# Mutating a nanobody against a PepSY domain

The target is a PepSY domain-containing protein from Gammaproteobacteria: MKTLIKYLCIVFLLMVSRNIYAAPVNISQQQAASIAQQVNAGRVLGVKRKGDTYQVKILLGNGEVKIIQVDVSSGKIK

The starting binder is a 114-residue nanobody: QVQLVESGGGLVQAGGSLRLSCAASGSIANANAVGWYRQAPGKQRELVAAIFRDGALYYADSVKGRFTLSRDNAKNTVYLQMNSLKPEDTAVYYCNVIADDDYWGQGTQVTVSS

Structure prediction before any mutation:
């Protein structure tokens, strides 16, 4: 009885710890800037979060300013 | 919140000069970018000149050598010295500050006559 309870507590602790360490992590603003630059080479002027997307403003080599939307959770360009 | 007020626009003959000023209501020293855009009738707004946080400068190819961007952080003011003006420089010029948000002035008209 006491030994079984100890193993159940240990298993529960391991399960909880695994869930804590495995929690999903959103893309950072710095990562969003890097992702946007891979698709459109240029200087990042700013990054602003708007709901579930990052709005990455980039100055392109031809002088055009574009806004690239990067998904906060997946990092996909929209 | 930062408010931007442009001044110094007007009518000038080709070959002339104008100096635009943009007074900010707050500190611009740590902005990611500070500079000027312009929009001519029927055209898309374009970046003319910018100072970035790292001190780097950008000038559009059409204005290089003629325009000089500067700032005075103590006065929270950005200047655009425009020399050797051409009719194609005719536009509304907008001050822009990119920081925690994207701030715009109301614009000042620059008209260059032949």
């Amino acid at each position: 009885m006491k030994t079984l309870i100890k193993y159940l507590c240990i298993v529960f602790l391991l399960m909880v710890s695994r869930n804590i360490y495995a929690a999903p992590v959103n893309i950072s603003q710095q990562q969003a800037a890097s992702i946007a630059q891979q698709v459109n080479a240029g200087r990042v002027l700013g990054v602003k979060r708007k709901g579930d997307t990052y709005q990455v403003k980039i100055l392109l080599g031809n002088g055009e300013v574009k806004i690239i939307q990067v998904d906060v959770s997946s990092g996909k360009i929209k | 919140q930062v408010q931007l007020v442009e001044s110094g626009g007007g009518l000038v003959q080709a070959g002339g000069s104008l100096r635009l000023s943009c007074a900010a209501s707050g500190s611009i020293a740590n902005a990611n970018a500070v500079g000027w855009y312009r929009q001519a009738p029927g055209k898309q707004r374009e970046l003319v000149a910018a100072i970035f946080r790292d001190g780097a400068l950008y000038y559009a190819d059409s204005v290089k050598g003629r325009f000089t961007l500067s700032r005075d952080n103590a006065k929270n003011t950005v200047y655009l010295q425009m020399n050797s003006l051409k009719p194609e420089d005719t536009a509304v010029y907008y001050c822009n500050v990119i920081a925690d948000d994207d701030y715009w002035g109301q614009g000042t008209q620059v008209t260059v006559s032949s």

The site lies on the target's strands, comprising Arg43 through Lys48, Gln55, Lys57, Leu59, Gly63 and Val65. Numbering runs sequentially along each chain, without an antibody scheme. All structures and binding changes here are computed predictions, not observations.

Each variant is built from and compared with the running best. Initially that is the starting nanobody, which the model cannot place confidently on the target.

## F52L and Y58V

What happens when two CDR2 aromatics become smaller aliphatic residues? The calculation disfavors the pair. The binder's placement remains uncertain, so no contacts explain the result.

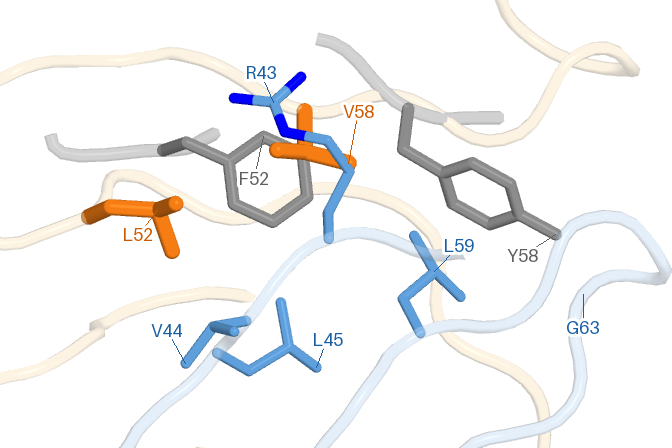
F52L and Y58V near target Arg43, Leu45 and Leu59, with old side chains gray, new ones orange and target residues blue. In every panel, a dashed line is a polar contact in that particular model; the discussion ignores those that don't recur across predictions.

## F52E and D101W

How does an acid in CDR2 fare alongside a tryptophan in CDR3? The result is a predicted loss, again without a reliable pose to interpret.

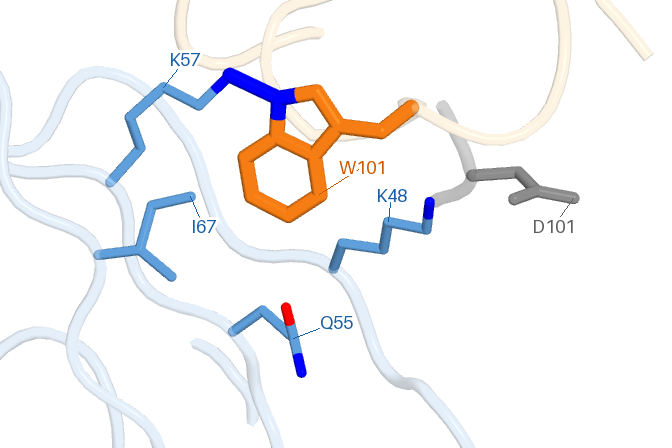
D101W near target Lys48, Gln55 and Lys57, with the old binder laid onto the new pose.

## N32L and I98Y

What follows from leucine in CDR1 and tyrosine in CDR3? A large predicted gain makes this the running best. A defined pose appears, with binder Tyr98 hydrogen-bonding to target Gln29 and lying along Val44 through Val47. Its broad ring plausibly suits that exposed strand. Binder Leu32 makes no consistent contact, but the two contributions are not separated.

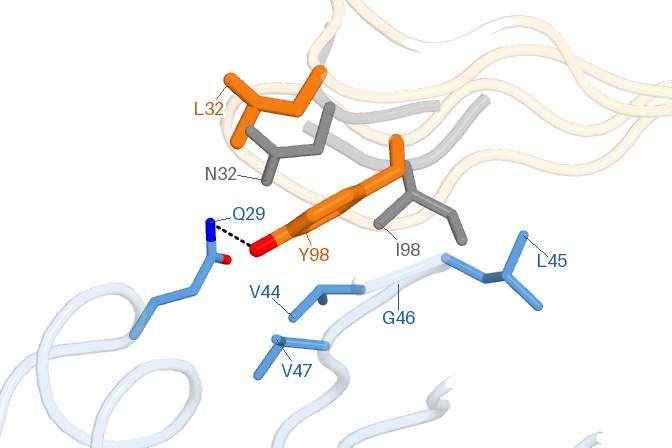
I98Y and N32L near target Gln29 and Val44 through Val47, with the old binder laid onto the new pose.

## Y98N

What if that CDR3 ring becomes a small amide? The calculation favors it, and Asn98 is carried forward. It gives up target Gln29, Val44 and Val47, keeps Leu45 and Gly46, and hydrogen-bonds to Lys57. Binder Asn96 also bonds to that lysine as framework Tyr37 lets go, while Leu32 settles on target Gly46 and Asp102 on target Lys48. Amide oxygens are good partners for a lysine, which may contribute.

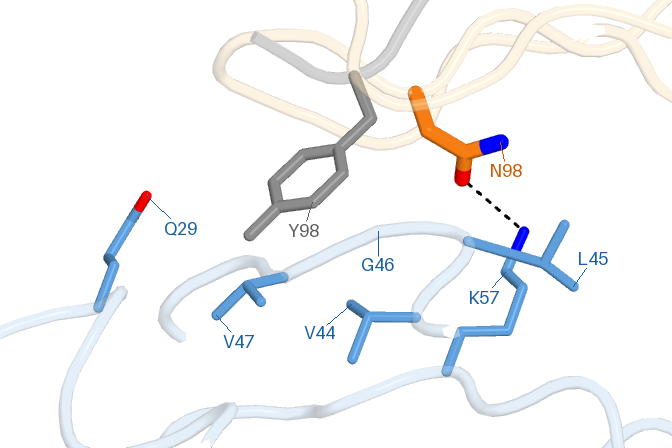
Y98N beside target Gln29, Val44 through Val47, and Lys57.

## A33N

Does CDR1 benefit from asparagine in place of alanine? This is a predicted loss. Binder Asn33 still touches target Leu45 and adds a hydrogen bond to its backbone, but binder Leu32 leaves Gly46 and framework Leu47 leaves Leu45. The new bond may not repay the disturbed packing.

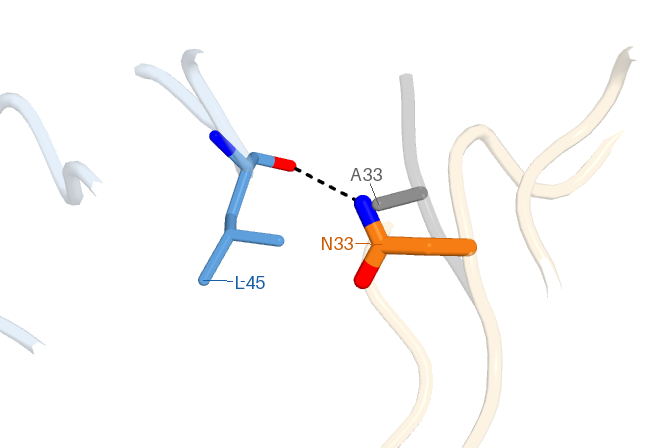
A33N beside target Leu45.

## A56S and N98I

How do serine in CDR2 and the original isoleucine in CDR3 fare? They are strongly disfavored by the calculation, and the pose becomes uncertain. Binder Ala56 only grazed target Arg43, whereas Asn98 bonded to Lys57. Isoleucine cannot make that bond, a possible but unisolated cause.

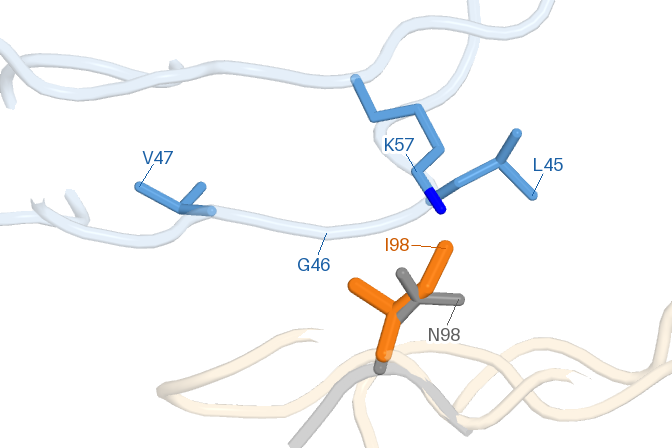
N98I near target Leu45, Gly46 and Lys57, with the variant laid onto the earlier pose.

## F52M and Y58F

What do methionine and phenylalanine do in CDR2? Together they bring a predicted loss. Binder Met52 keeps target Arg43 and Leu45 but misses Leu59, which Phe52 reached. Binder Phe58 retains Leu59 and adds Gly63, while framework Leu47 loses Leu45. Poorer coverage of the target's leucines may be responsible.

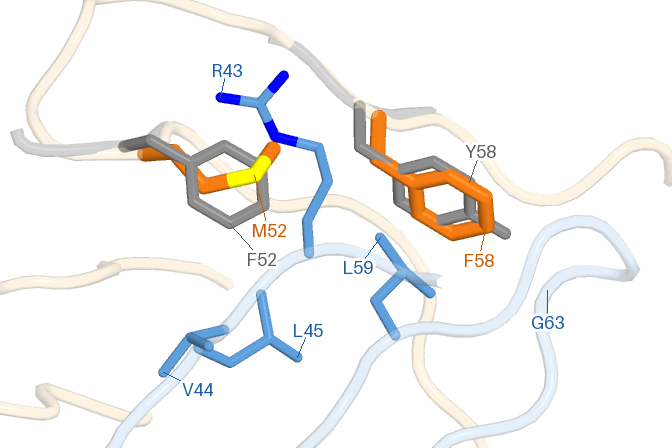
F52M and Y58F near target Arg43, Leu45, Leu59 and Gly63.

## D54Y and Y58N

What if CDR2 trades an acid for a ring, and a ring for an amide? The predicted loss is large, with no dependable pose. Binder Asp54 had a salt bridge to target Arg43, and Tyr58 rested on Leu59. Removing either the charge or the ring could matter.

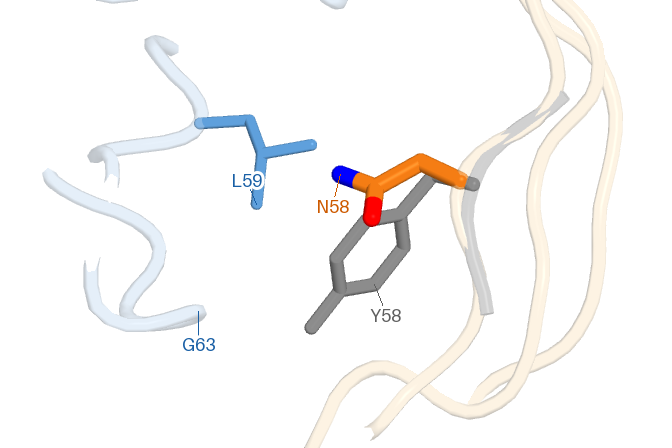
Y58N near target Leu59 and Gly63, with the variant laid onto the earlier pose.

## N98L and A99Y

How does a more hydrophobic CDR3 perform? The calculation strongly disfavors it and no longer settles on a pose. Binder Leu98 cannot hydrogen-bond to target Lys57, and Tyr99 adds bulk where alanine just brushed Val47. Their effects cannot be told apart.

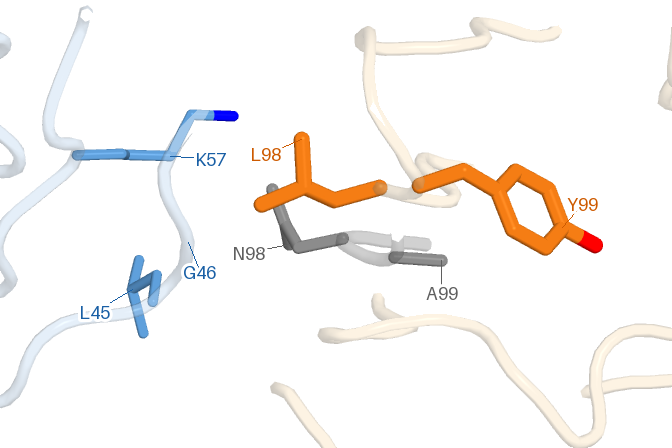
N98L and A99Y near target Leu45, Gly46 and Lys57.

## N98Q

Does lengthening this CDR3 amide by one carbon matter? It produces a large predicted loss. Binder Gln98 still covers target Leu45 and Gly46, but neither it nor Asn96 bonds to Lys57. Extra packing by binder Leu32 and Tyr58 does not compensate, suggesting that an amide here needs the right reach.

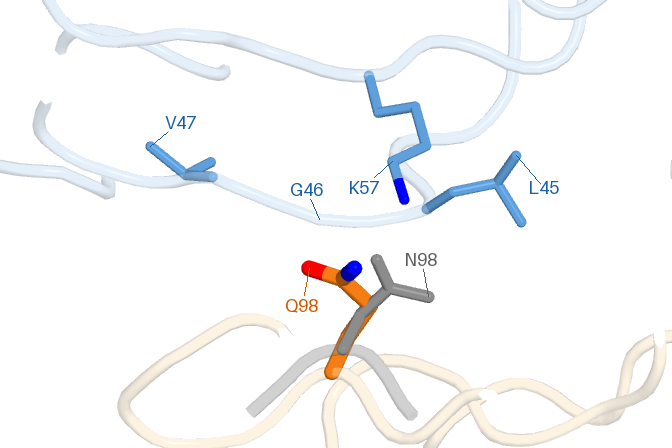
N98Q beside target Leu45, Gly46, Val47 and Lys57.

## A50S and N96E

What comes of serine in CDR2 with glutamate in CDR3? The pair is disfavored by the calculation. Binder position 50 remains at the fringe of target Leu45. Glu96 turns a hydrogen bond with Lys57 into a salt bridge, and binder Asp101 and Asp102 pair with target Lys48, but Asn98 loses its Lys57 bond. Added charge pairs need not improve a design, perhaps because charges are costly to strip of water.

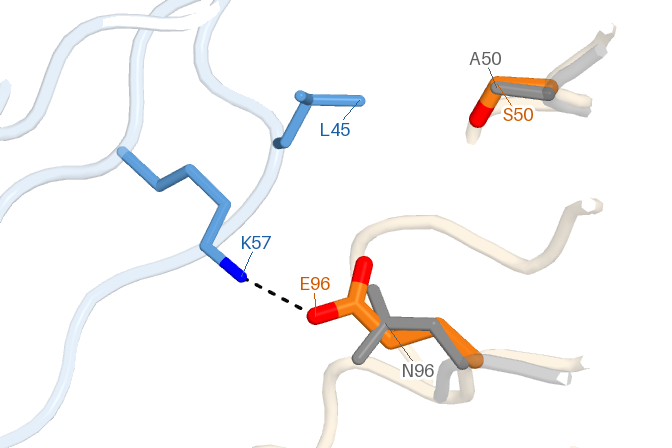
N96E and A50S near target Leu45 and Lys57.

## A99S

What does adding a hydroxyl at this CDR3 position do? Predicted binding is essentially unchanged, and the running best stands. Like alanine, serine only skims target Val47, consistent with a peripheral position.

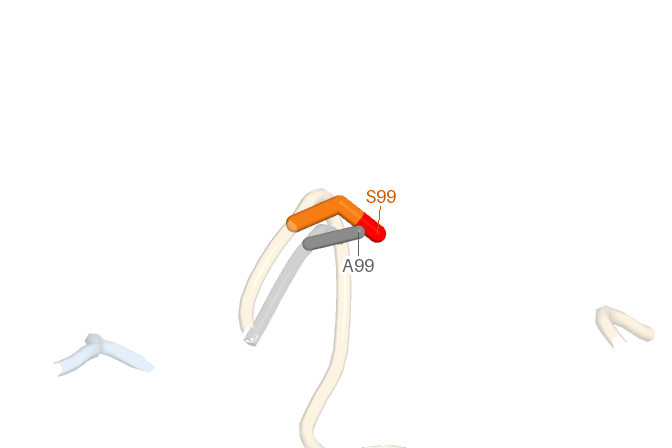
A99S, with no target residue close enough to be drawn.

## L32N and A33P

How does CDR1 respond to its original asparagine followed by proline? A large predicted loss results, and the binder shifts. Its Asn32 gives up target Gly46 and merely grazes Leu45, which Pro33 still touches. Binder Ala99 gains a backbone bond to Lys57, but Asn96 loses its own, and framework Leu47 leaves target Val65. Either added polarity or proline's rigidity might unsettle the loop.

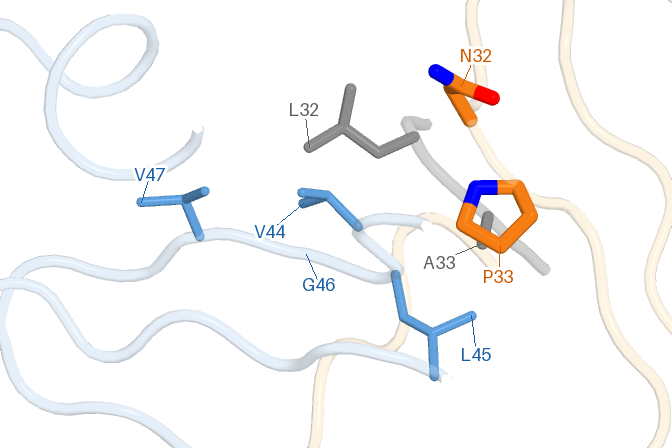
L32N and A33P beside target Val44 through Val47.

## L32Y

What about an aromatic ring in CDR1? The calculation shows no clear preference, so leucine stays. Binder Tyr32 keeps target Gly46, adds Val47 and hydrogen-bonds to Gln29. Binder Phe52 reaches Val44 and Asp101 pairs with Lys48, but Asn96 loses Lys57, so the changes may offset one another.

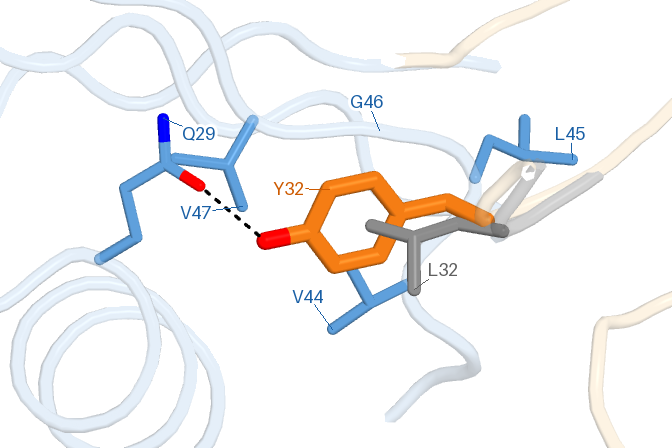
L32Y beside target Gln29 and Val44 through Val47.

## L32M and N98Y

How does methionine in CDR1 combine with tyrosine in CDR3? This is a predicted gain, and both mutations are carried forward. Binder Met32 stays on target Gly46. Tyr98 spans Leu45 through Lys48, hydrogen-bonds to the Lys48 backbone and lies against Lys57, replacing asparagine's bond there with packing. Binder Tyr37 regains Lys57, and Asp101 pairs with Lys48 as Asp102 leaves it.

This variant differs from the earlier Leu32/Tyr98 design only at position 32, so flexible methionine may let the ring seat better.

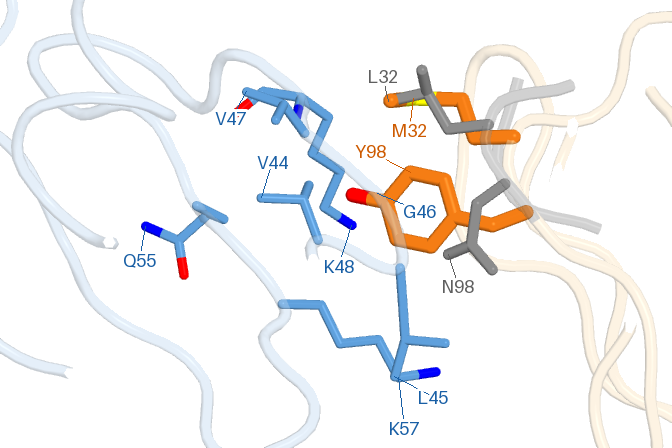
N98Y and L32M beside target Val44 through Lys48, Gln55 and Lys57.

## A99S and D100A

What happens with serine and alanine side by side in CDR3? The calculation strongly disfavors them. Neither position had much contact, with binder Asp100 only brushing target Lys48, yet the pose moves. Binder Met32 loses Gly46, framework Leu47 loses Leu59, and Asn96 loses Lys57.

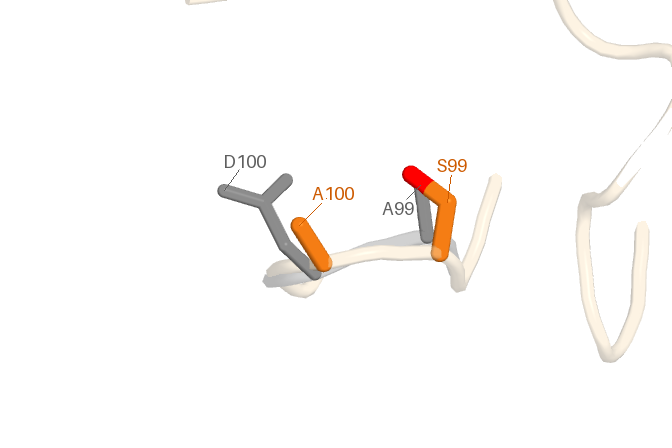
D100A and A99S, with the old binder laid onto the new pose and no target residue close enough to be drawn.

## A33F and D101E

How do a bulky CDR1 ring and a longer CDR3 acid fare? The outcome is a large predicted loss, without a trustworthy pose. Phenylalanine may crowd target Leu45 where alanine fitted, or glutamate may misplace the charge that paired with Lys48.

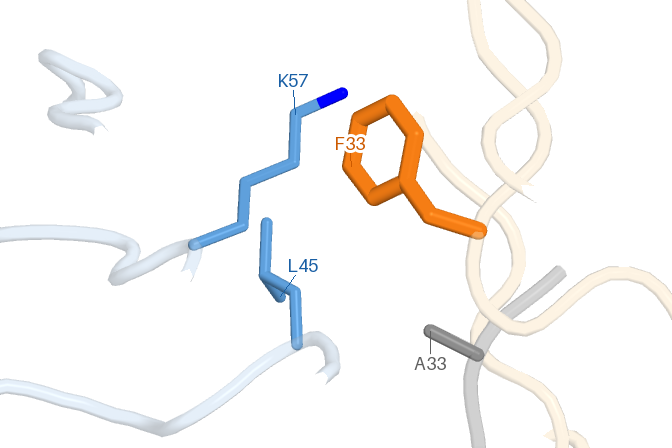
A33F near target Leu45 and Lys57.

## D100A

What does removing this CDR3 acid do alone? It too gives a large predicted loss, so the earlier paired result need not involve Ser99. Binder Ala100 lacks even aspartate's faint contact with target Lys48, which hardly explains so much. Asp100 may shape the loop or contribute negative charge near the target's lysines.

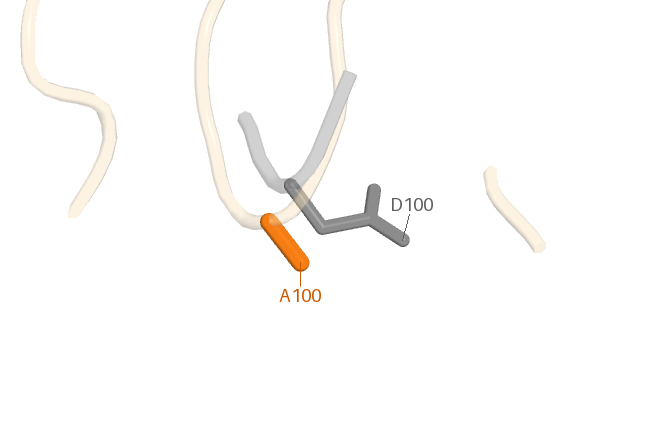
D100A, with no target residue close enough to be drawn.

## What the target wants

The best design overall carries N32M and I98Y, with a confidently modelled interface and a large predicted gain over the start: QVQLVESGGGLVQAGGSLRLSCAASGSIANAMAVGWYRQAPGKQRELVAAIFRDGALYYADSVKGRFTLSRDNAKNTVYLQMNSLKPEDTAVYYCNVYADDDYWGQGTQVTVSS

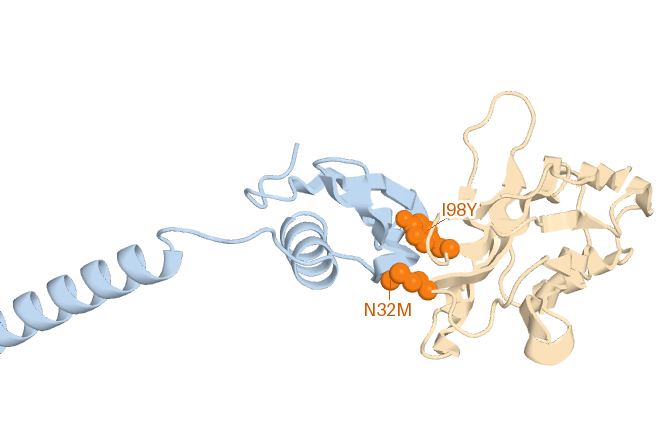
The final complex, with the target pale blue, the binder pale orange and side chains that differ from the start as orange spheres.

The predictions favor covering the target's strand from Leu45 to Lys48 with binder Tyr98, supported by flexible, nonpolar Met32 on Gly46 and small Ala33 on Leu45. With leucine at 32, asparagine is preferred at 98, so these positions are best chosen together. Binder Leu47, Phe52 and Tyr58 supply hydrophobic cover for the patch formed by target Leu45, Leu59 and Val65.

The target's positive charges take polar partners. Arg43 pairs with binder Asp54, Lys48 with Asp101, and Lys57 with Asp102 plus hydrogen bonds from Tyr37 and Asn96. Several of these roles rest on modelled contacts rather than single mutations.

The calculation argues against asparagine at binder position 33, glutamine at 98 and alanine in place of Asp100. It also disfavors the paired mutations that remove CDR2 aromatics, put aliphatic residues at 98, or place proline or phenylalanine at 33, though individual blame there remains uncertain.